Tuning an antibody Fv against a Flavobacterium nucleotidyltransferase

The surface that this antibody Fv covers on its target, a nucleotidyltransferase from Flavobacterium, is made of several helical stretches and a loop. The helices present many arginines and lysines, while the loop offers a phenylalanine ring and backbone groups available for hydrogen bonding. Every structure and binding effect here comes from computation, with nothing measured.

Target sequence: MENQDIRWKQRFQHFVNAFKQLKNAKQLKSERAFTELELQGVIQAFEVSQELSWKVMKDFLEEQGKTDLFGSKNAVKEAFNVGLILNGEIWLEMIKSRNITSHIYDQTEVLAILEIILNDYFPVFIGFEEKMKTYL

Starting design: VH: EVKLQESGPGLVAPSQSLSITCTVSGFSLTSYDDNWVRQPPGKGLEWLGMIDSAGFTDYNSALKSRLSISKDNSKSQVFLKMNSLQTDDTARYYCARNGDPDLEDFEVYWGQGTSVTVSS VL: DIELTQSPASLAVSLGQRATISCRASKSLTNGDIDNLFWYQQKPGQPPKLLIYLLSNRASGVPDRFWGSGSGTDFTLNIHPVEEEDAATYYCQHASSNTITFGAGTKLEIK

Predicted starting complex, target first:
Amino acid sequence: MENQDIRWKQRFQHFVNAFKQLKNAKQLKSERAFTELELQGVIQAFEVSQELSWKVMKDFLEEQGKTDLFGSKNAVKEAFNVGLILNGEIWLEMIKSRNITSHIYDQTEVLAILEIILNDYFPVFIGFEEKMKTYL
Amino acid sequence: EVKLQESGPGLVAPSQSLSITCTVSGFSLTSYDDNWVRQPPGKGLEWLGMIDSAGFTDYNSALKSRLSISKDNSKSQVFLKMNSLQTDDTARYYCARNGDPDLEDFEVYWGQGTSVTVSS
Amino acid sequence: DIELTQSPASLAVSLGQRATISCRASKSLTNGDIDNLFWYQQKPGQPPKLLIYLLSNRASGVPDRFWGSGSGTDFTLNIHPVEEEDAATYYCQHASSNTITFGAGTKLEIK
């Protein structure tokens, strides 16, 4: 099996690309305030990164023989149980935040969640990216 | 408004291939998973397979060697292909969109199905 | 893979009475904190309609007279009181990350 033929590795490439947008956003924030369009782009990059990360977990665990997973909470809990991820509670908070971002239009709420994404969730994505790279 | 509509050949000779198209609207195929399910006349539901938002597929293990599911996101179409049809493949074929459990959306939307008869 | 056995295959219930439909799984459907069991209703000439998701949660627009219960390998769908519009076939269903399994169905008729 070539690395590109393994499902979680293919999905992980999509995660790396989506997460690159969050990396770019963190750099931009250090330089200036976001425009309204950029705020929406950062939110979308978070939503895509969060979705791809738990699906990478699911695909990885499926390759290891775990085939009874259903949904993101189940995948995150199992990934934590087997030691694939360390910050299980923060990963579960990301699921809640993703729900919130799909329903908000209030600028105050958007800015609040953006701070959580870039300060609290971003390092967890970094750790996940590094961990999964060790299995390539 | 979420809608799915299946379109297929109706009548197929044994040993031929089946191709069915599911045309969707009201959602993006890049955001949701789609399933194929069939139902022989007077019988129960049988899951055939699925294609996820990223295009990865899973199949009913008993039928996997004869099935291929694909999609065209830009045309909002999901495709089912089944090879080597026999008379017991006669059924109504449905496509269905899963909910998104992360959004606590468990609604499943079904097409009306398309009837396929395999007969000499 | 998981097999789902429904019983009975059919039943006839008087208007206003209780219908109880059983679904038994070949292994536990409990996965972490959730039970991956669903119930569908299918009326003649129509596609299936979701009634119950994740063991006991009613789908949107499903009346309180439908409820699911059970655990592990043994599950039930209850309908009380039964109304004329409930004449249908009911399927239990299990879903995992890469497989969906349906029970064989239970046909409910109104006496």
């Amino acid at each position: 099996m070539e690395n590109q033929d393994i499902r979680w590795k293919q999905r992980f490439q999509h995660f790396v690309n989506a997460f690159k947008q969050l990396k770019n956003a963190k750099q931009l924030k250090s330089e200036r305030a976001f425009t309204e369009l950029e705020l929406q782009g950062v939110i979308q990059a978070f939503e895509v990164s969060q979705e791809l990360s738990w699906k990478v977990m699911k695909d990885f665990l499926e390759e290891q023989g775990k085939t009874d997973l259903f949904g993101s909470k189940n995948a995150v809990k199992e990934a934590f149980n087997v030691g694939l991820i360390l910050n299980g509670e923060i990963w579960l908070e990301m699921i809640k935040s993703r729900n919130i971002t799909s329903h908000i239009y209030d600028q105050t709420e958007v800015l609040a969640i953006l701070e959580i994404i870039l300060n609290d969730y971003f390092p967890v994505f970094i750790g996940f990216e590094e961990k999964m790279k060790t299995y390539l | 408004e979420v809608k799915l509509q299946e379109s297929g050949p109706g009548l197929v000779a044994p040993s031929q291939s089946l191709s069915i198209t599911c045309t969707v609207s009201g959602f993006s195929l890049t955001s949701y998973d789609d399933n194929w399910v069939r139902q022989p006349p007077g019988k129960g539901l049988e899951w055939l397979g699925m294609i996820d938002s990223a295009g990865f597929t899973d199949y009913n293990s008993a039928l996997k060697s004869r099935l291929s599911i694909s999609k065209d996101n830009s045309k909002s179409q999901v495709f089912l292909k089944m090879n080597s049809l026999q008379t017991d493949d006669t059924a109504r074929y449905y496509c269905a969109r899963n909910g998104d459990p992360d959004l606590e959306d468990f609604e499943v939307y079904w097409g009306q199905g398309t009837s396929v008869t395999v007969s000499s | 893979d998981i097999e789902l056995t429904q019983s009975p295959a059919s039943l006839a219930v008087s208007l206003g009475q209780r219908a109880t439909i059983s679904c038994r799984a070949s292994k536990s459907l409990t996965n972490g904190d959730i039970d991956n069991l669903f119930w569908y209703q299918q009326k003649p000439g129509q596609p299936p309609k979701l009634l119950i998701y994740l063991l006991s949660n009613r789908a949107s627009g499903v009346p309180d007279r439908f409820w699911g219960s059970g655990s592990g390998t043994d599950f039930t769908l209850n309908i009380h009181p039964v109304e004329e519009e409930d004449a249908a076939t009911y399927y239990c269903q299990h879903a995992s990350s890469n497989t969906i399994t349906f029970g064989a169905g239970t046909k409910l008729e109104i006496k």

Binder residues are marked HC or LC for the heavy or light chain, unmarked residues belong to the target, and numbering is sequential along each chain. In the starting model, CDR-H2 lies against R7, Q10 and R11, CDR-H3 reaches toward S72, R98 and N99, and the light chain follows the loop around F70 and extends to K77. Each trial makes one swap in the incumbent, the best design so far, and is compared with it.

Trial 1. HC D58->Y is predicted to bind more weakly. The aspartate in CDR-H2 forms a salt bridge with R7. Tyrosine packs against that arginine instead and hydrogen bonds to K58 and D59 of the target. These new contacts apparently do not make up for the lost charge pair, and the starting design remains the incumbent.

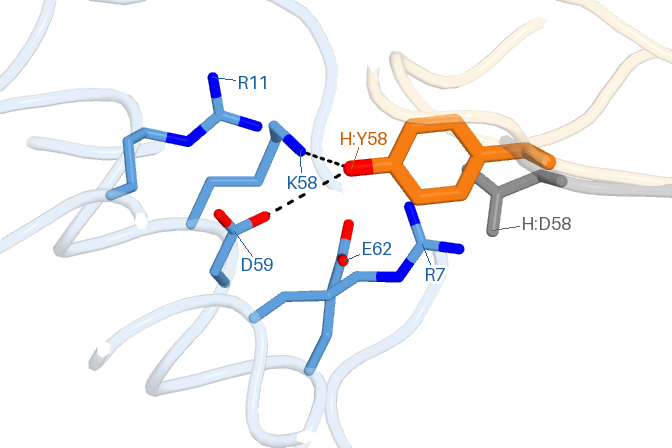
HC D58->Y near target R7, R11, K58, D59 and E62, with the old side chain gray, the new one orange and target residues blue. In every panel, a dashed line is a polar contact in that particular model; the text counts only contacts that most of the models share.

Trial 2. With HC D100->N, predicted binding is greatly reduced. This CDR-H3 aspartate pairs with R98, and the asparagine variant cannot be placed on the target with any confidence. Because the amide keeps nearly the same shape, the missing negative charge is the likely cause. The aspartate stays.

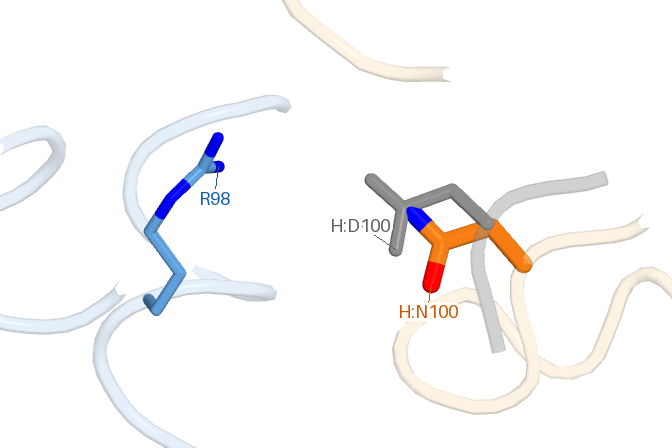
HC D100->N beside target R98.

Trial 3. HC D52->L is far inferior by the score. The swap removes a CDR-H2 salt bridge to R11 and leaves no reliable binding orientation, so there are no new contacts to interpret. Presumably the arginine needs a countercharge here, which a hydrocarbon side chain cannot supply. The incumbent is kept.

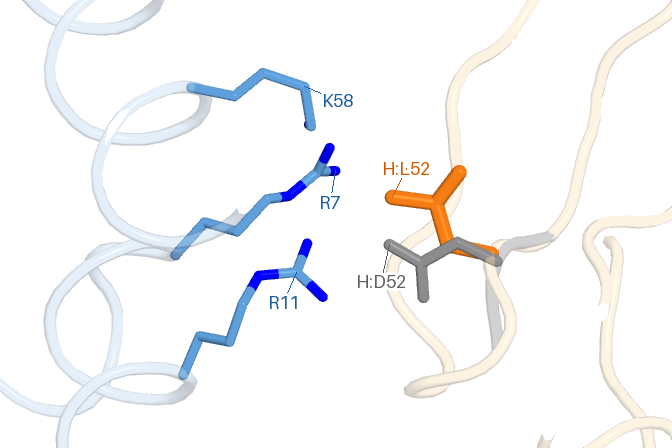
HC D52->L, laid onto the earlier design's pose, with target R7, R11 and K58.

Trial 4. HC F106->Y improves predicted binding. Both rings pack against F70 from CDR-H3, and the added hydroxyl has no evident partner on the target. Elsewhere, HC D33 gains a salt bridge to K55, HC F56 reaches H14 and HC P101 meets F70, while HC D102 loses its hydrogen bond to target W54. The benefit may come from a small resettling of the interface with the aromatic contact preserved. This variant becomes the incumbent.

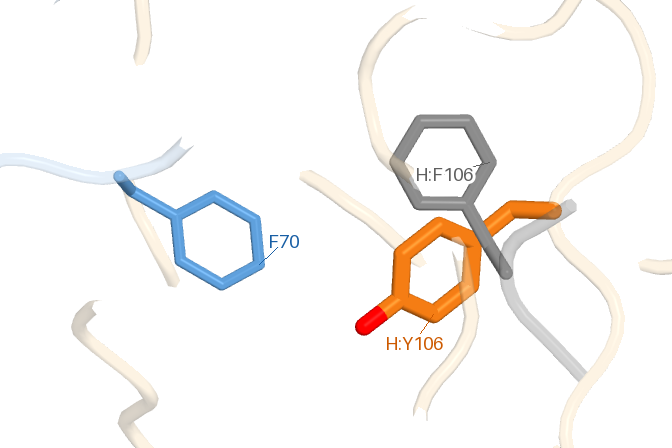
HC F106->Y next to target F70.

Trial 5. The variant with LC L54->W is predicted to bind more tightly. Leucine in CDR-L2 already rests on F70, and tryptophan keeps that contact with a broader, flatter surface, which plausibly covers the ring better. HC P101 now packs on target W54, and HC D102 hydrogen bonds to Q50. The gain comes even though HC D58 moves near the like-charged E62 and the recently acquired HC D33 and HC F56 contacts disappear. The tryptophan is carried forward.

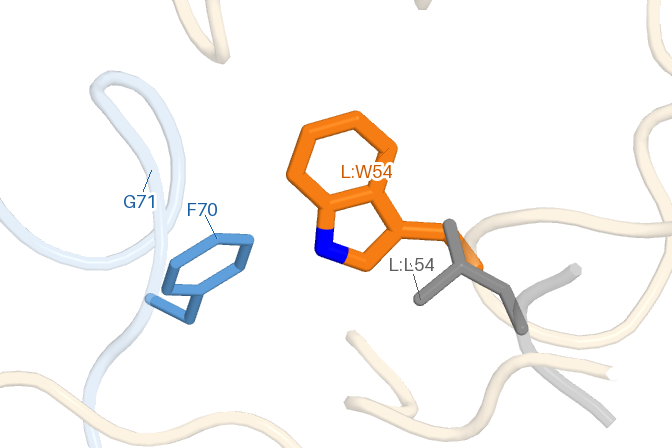
LC L54->W with target F70 and G71.

Trial 6. Predicted binding is reduced by LC S97->Y. In the incumbent this CDR-L3 serine packs on K58, pairs backbone to backbone with T67 and L69, and makes a further hydrogen bond to the T67 main chain. Tyrosine extends the packing to E62 and L69 and holds the L69 backbone bond, but it gives up the bonds to T67. A small polar residue seems better suited to lying close against the target loop, and serine is retained.

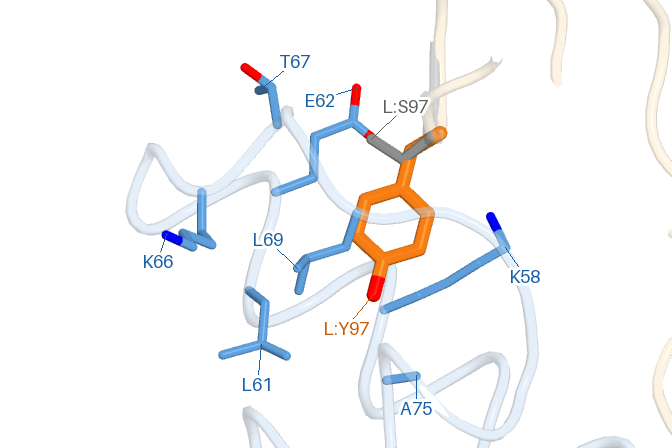
LC S97->Y among target K58, L61, E62, K66, T67, L69 and A75.

Trial 7. HC T57->E leaves predicted binding essentially unchanged. This CDR-H2 position hydrogen bonds to R7 through its backbone, which glutamate does just as threonine did. The new carboxylate finds no salt bridge, suggesting that acid near a basic patch does little unless it reaches a partner. The incumbent keeps its threonine.

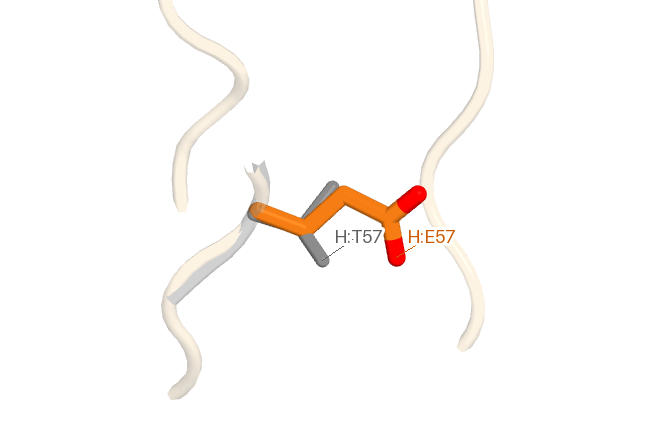
HC T57->E, with no target residue close enough to be drawn.

Trial 8. HC D102->F is predicted to bind much more weakly. The CDR-H3 aspartate hydrogen bonds to Q50 and S72, and its backbone bonds to N99. Phenylalanine loses all of these and instead packs against the target's Q50, W54, S72, I95 and R98, while HC P101 comes away from target W54. Despite its many neighbors, the ring is probably too bulky and nonpolar for a site that offers hydrogen bonds. The swap is dropped.

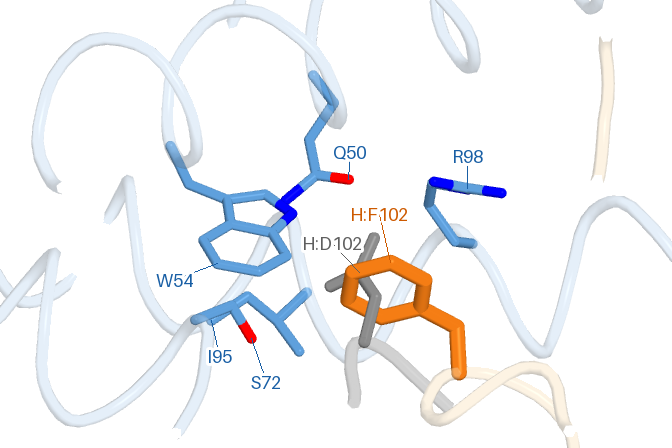
HC D102->F surrounded by target Q50, W54, S72, I95 and R98.

Trial 9. By the score, HC P101->V is inferior. Proline packs on target W54 and G71, and valine does the same while also touching S72, so lost packing is not the explanation. The neighboring HC D102 does lose its backbone bond to N99. Proline restricts the main chain and may hold CDR-H3 in a shape that supports that bond. It stays in place.

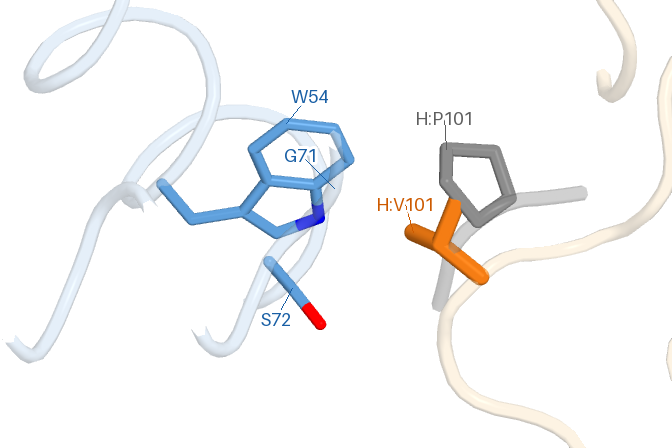
HC P101->V against target W54, G71 and S72.

Trial 10. Swapping LC I34->N reduces predicted binding. Isoleucine in CDR-L1 packs against K73 and N74, whereas asparagine makes no lasting contact with the target. The long hydrocarbon stem of a lysine is a reasonable surface for a nonpolar side chain, and losing that packing probably accounts for the drop, although CDR-H3 contacts with target W54 and Q50 also go. The incumbent stands.

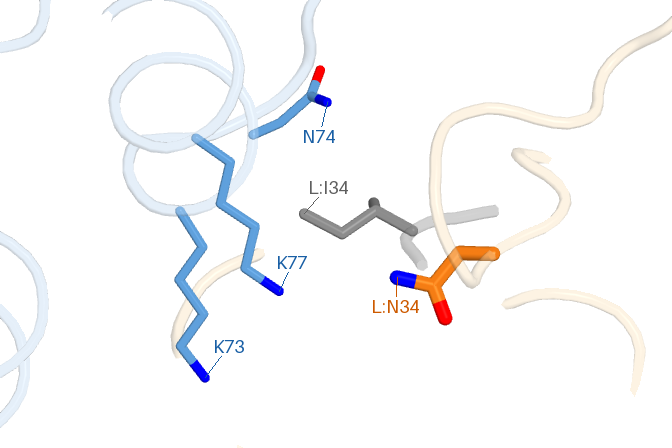
LC I34->N near target K73, N74 and K77.

Trial 11. For HC D52->S, predicted binding is sharply reduced. The aspartate's salt bridge to R11 is again removed, and again the model settles on no trustworthy arrangement. Serine is small and polar, so the bulk and hydrophobicity of leucine cannot be the whole story of trial 3. Both results point to a need for the carboxylate, which is kept.

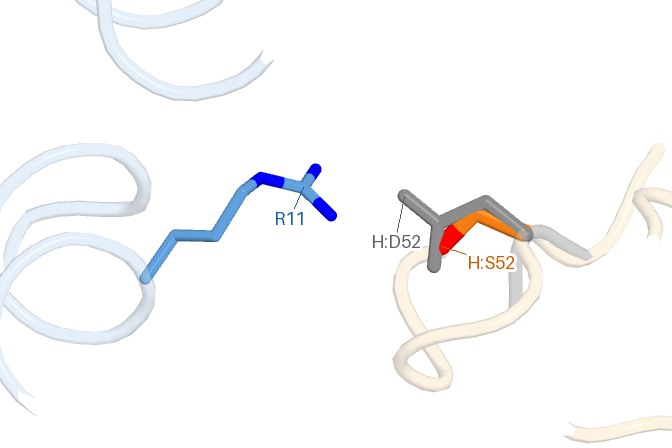
HC D52->S, laid onto the earlier design's pose, beside target R11.

Trial 12. LC D33->Y comes out far inferior by the score. The CDR-L1 aspartate forms a salt bridge with K77. Tyrosine packs on K77 and E78 and hydrogen bonds to E78, while LC N31 loses a hydrogen bond to D68 and HC D102 loses its bond to Q50. The swap both removes charge and adds bulk, and this trial alone cannot separate those effects. It is not carried forward.

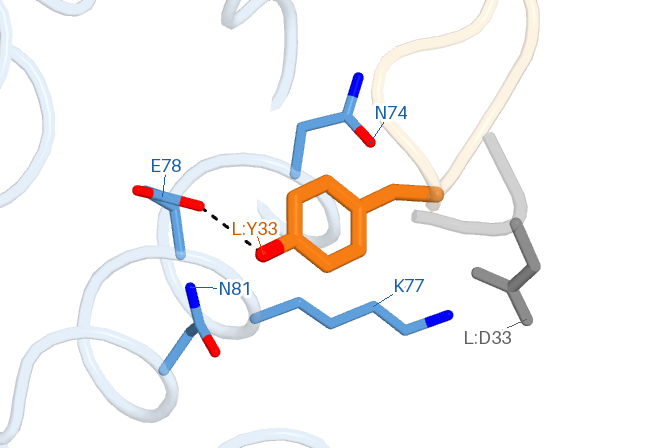
LC D33->Y with target N74, K77, E78 and N81.

Trial 13. The design carrying HC L103->I is predicted to bind more weakly. Leucine in CDR-H3 packs on N99, but its isomer only grazes the target's R98, N99 and S102. Next door, HC D102 loses its hydrogen bonds to Q50 and N99. Since the side chains are similarly hydrophobic, shape is the likely issue, with isoleucine branching closer to the backbone. Leucine remains.

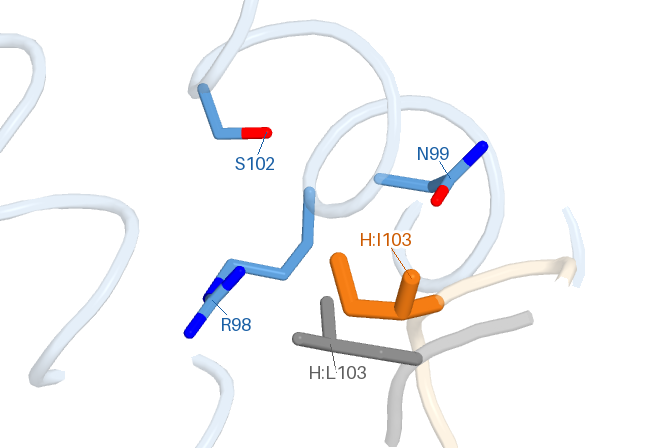
HC L103->I near target R98, N99 and S102.

Trial 14. HC A54->E is superior by the score. Alanine at this CDR-H2 position scarcely reaches R11. Glutamate is long enough to form a salt bridge with it, and it also packs against H14 and hydrogen bonds to it. LC N31 gains a backbone bond to N74 as well. Unlike the glutamate of trial 7, this one finds partners for its side chain, which probably explains the improvement. The variant is the new incumbent.

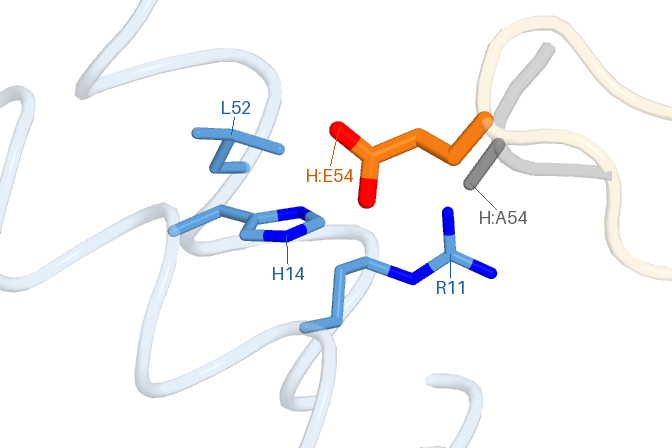
HC A54->E with target R11, H14 and L52.

Trial 15. After LC D33->N, predicted binding is about the same. The salt bridge to K77 disappears and asparagine holds no consistent contact of its own, while nearby LC N36 picks up packing on F70. The charge pair therefore looks dispensable, and the large penalty in trial 12 more likely reflects the bulky ring. With nothing gained, the aspartate stays.

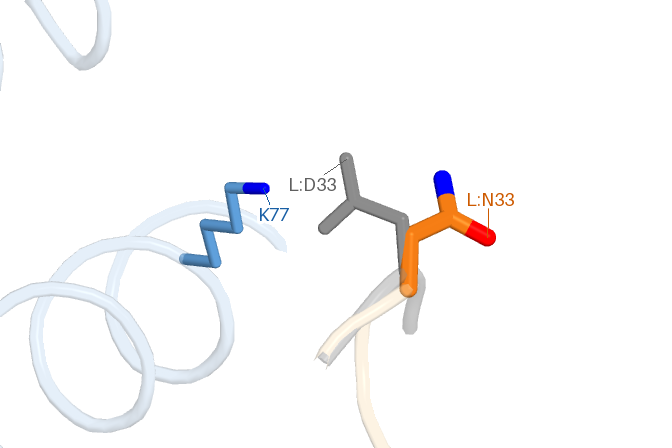
LC D33->N beside target K77.

Trial 16. HC Y106->K gives reduced predicted binding. Tyrosine packs on F70, but lysine has no stable contact with the target, and HC P101 also loses its packing on target W54 and G71. Phenylalanine and tyrosine both engage F70 from here, so a ring appears to suit this position better than a flexible, positively charged chain. The tyrosine is retained.

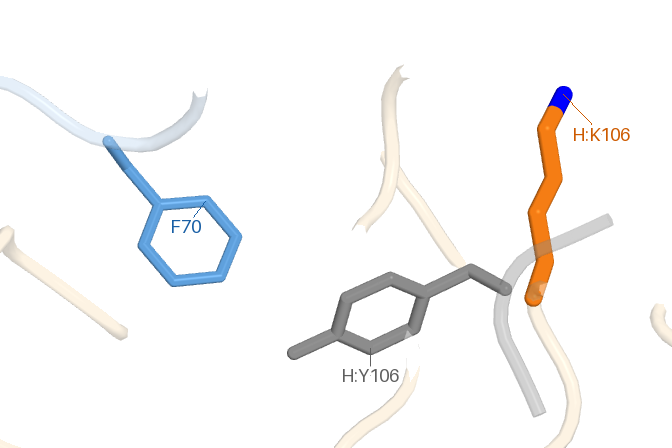
HC Y106->K next to target F70.

Trial 17. With HC D102->T, predicted binding is effectively unchanged. Threonine preserves the hydrogen bond to S72 and the backbone bond to N99, trades Q50 for target W54 as a bonding partner, and packs on I95 and R98. Elsewhere the light chain both gains and loses contacts, and HC E54 loses its salt bridge to R11. Read alongside trial 8, this suggests that the site needs a compact hydrogen-bonding residue, with charge optional. The incumbent holds.

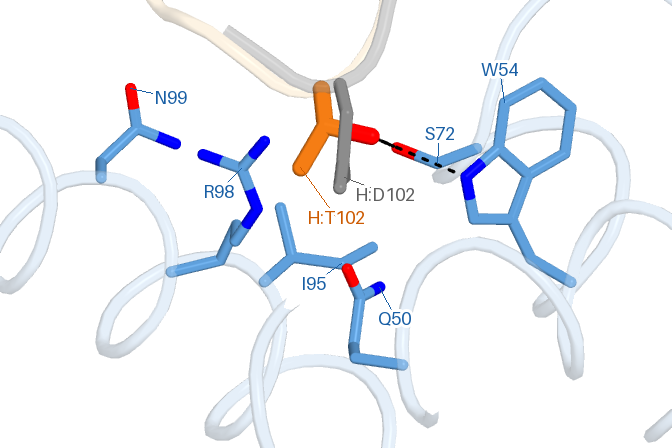
HC D102->T among target Q50, W54, S72, I95, R98 and N99.

The best design overall is the one from trial 14, which combines HC F106->Y, LC L54->W and HC A54->E. It is predicted to bind much more tightly than the start, and its interface is modelled with confidence.

Final design: VH: EVKLQESGPGLVAPSQSLSITCTVSGFSLTSYDDNWVRQPPGKGLEWLGMIDSEGFTDYNSALKSRLSISKDNSKSQVFLKMNSLQTDDTARYYCARNGDPDLEDYEVYWGQGTSVTVSS VL: DIELTQSPASLAVSLGQRATISCRASKSLTNGDIDNLFWYQQKPGQPPKLLIYWLSNRASGVPDRFWGSGSGTDFTLNIHPVEEEDAATYYCQHASSNTITFGAGTKLEIK

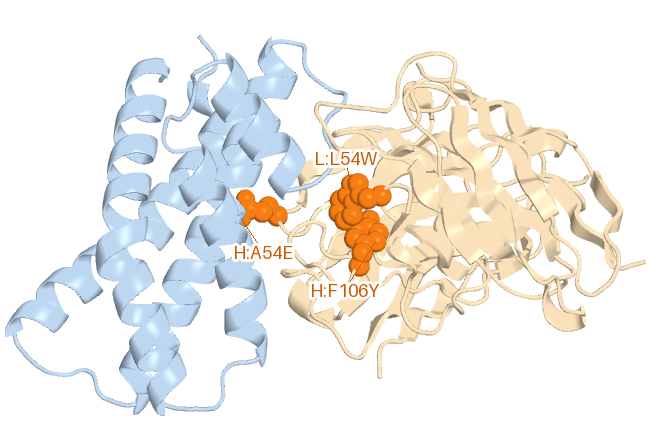
The whole final complex, with the target pale blue, the binder pale orange and the side chains that differ from the start as orange spheres.

On this target, the predictions favor acids placed directly against the arginines. HC D52 at R11 and HC D100 at R98 are the most sensitive, HC D58 at R7 also helps, and a glutamate at HC 54 usefully reaches R11 and H14. Around F70 they favor aromatic side chains, with tyrosine at HC 106 and tryptophan at LC 54. The close-fitting positions do best with proline at HC 101, a small polar residue such as aspartate or threonine at HC 102, leucine at HC 103, serine at LC 97 and nonpolar packing from LC I34.

The predictions argue against neutralizing the acids that face arginines, putting lysine at HC 106, or introducing large rings at HC 102, LC 33 or LC 97, even where a ring touches more of the target. Charge appears to matter little at HC 57, where the backbone makes the contact, or at LC 33, where the bridge to K77 can be given up at no evident cost.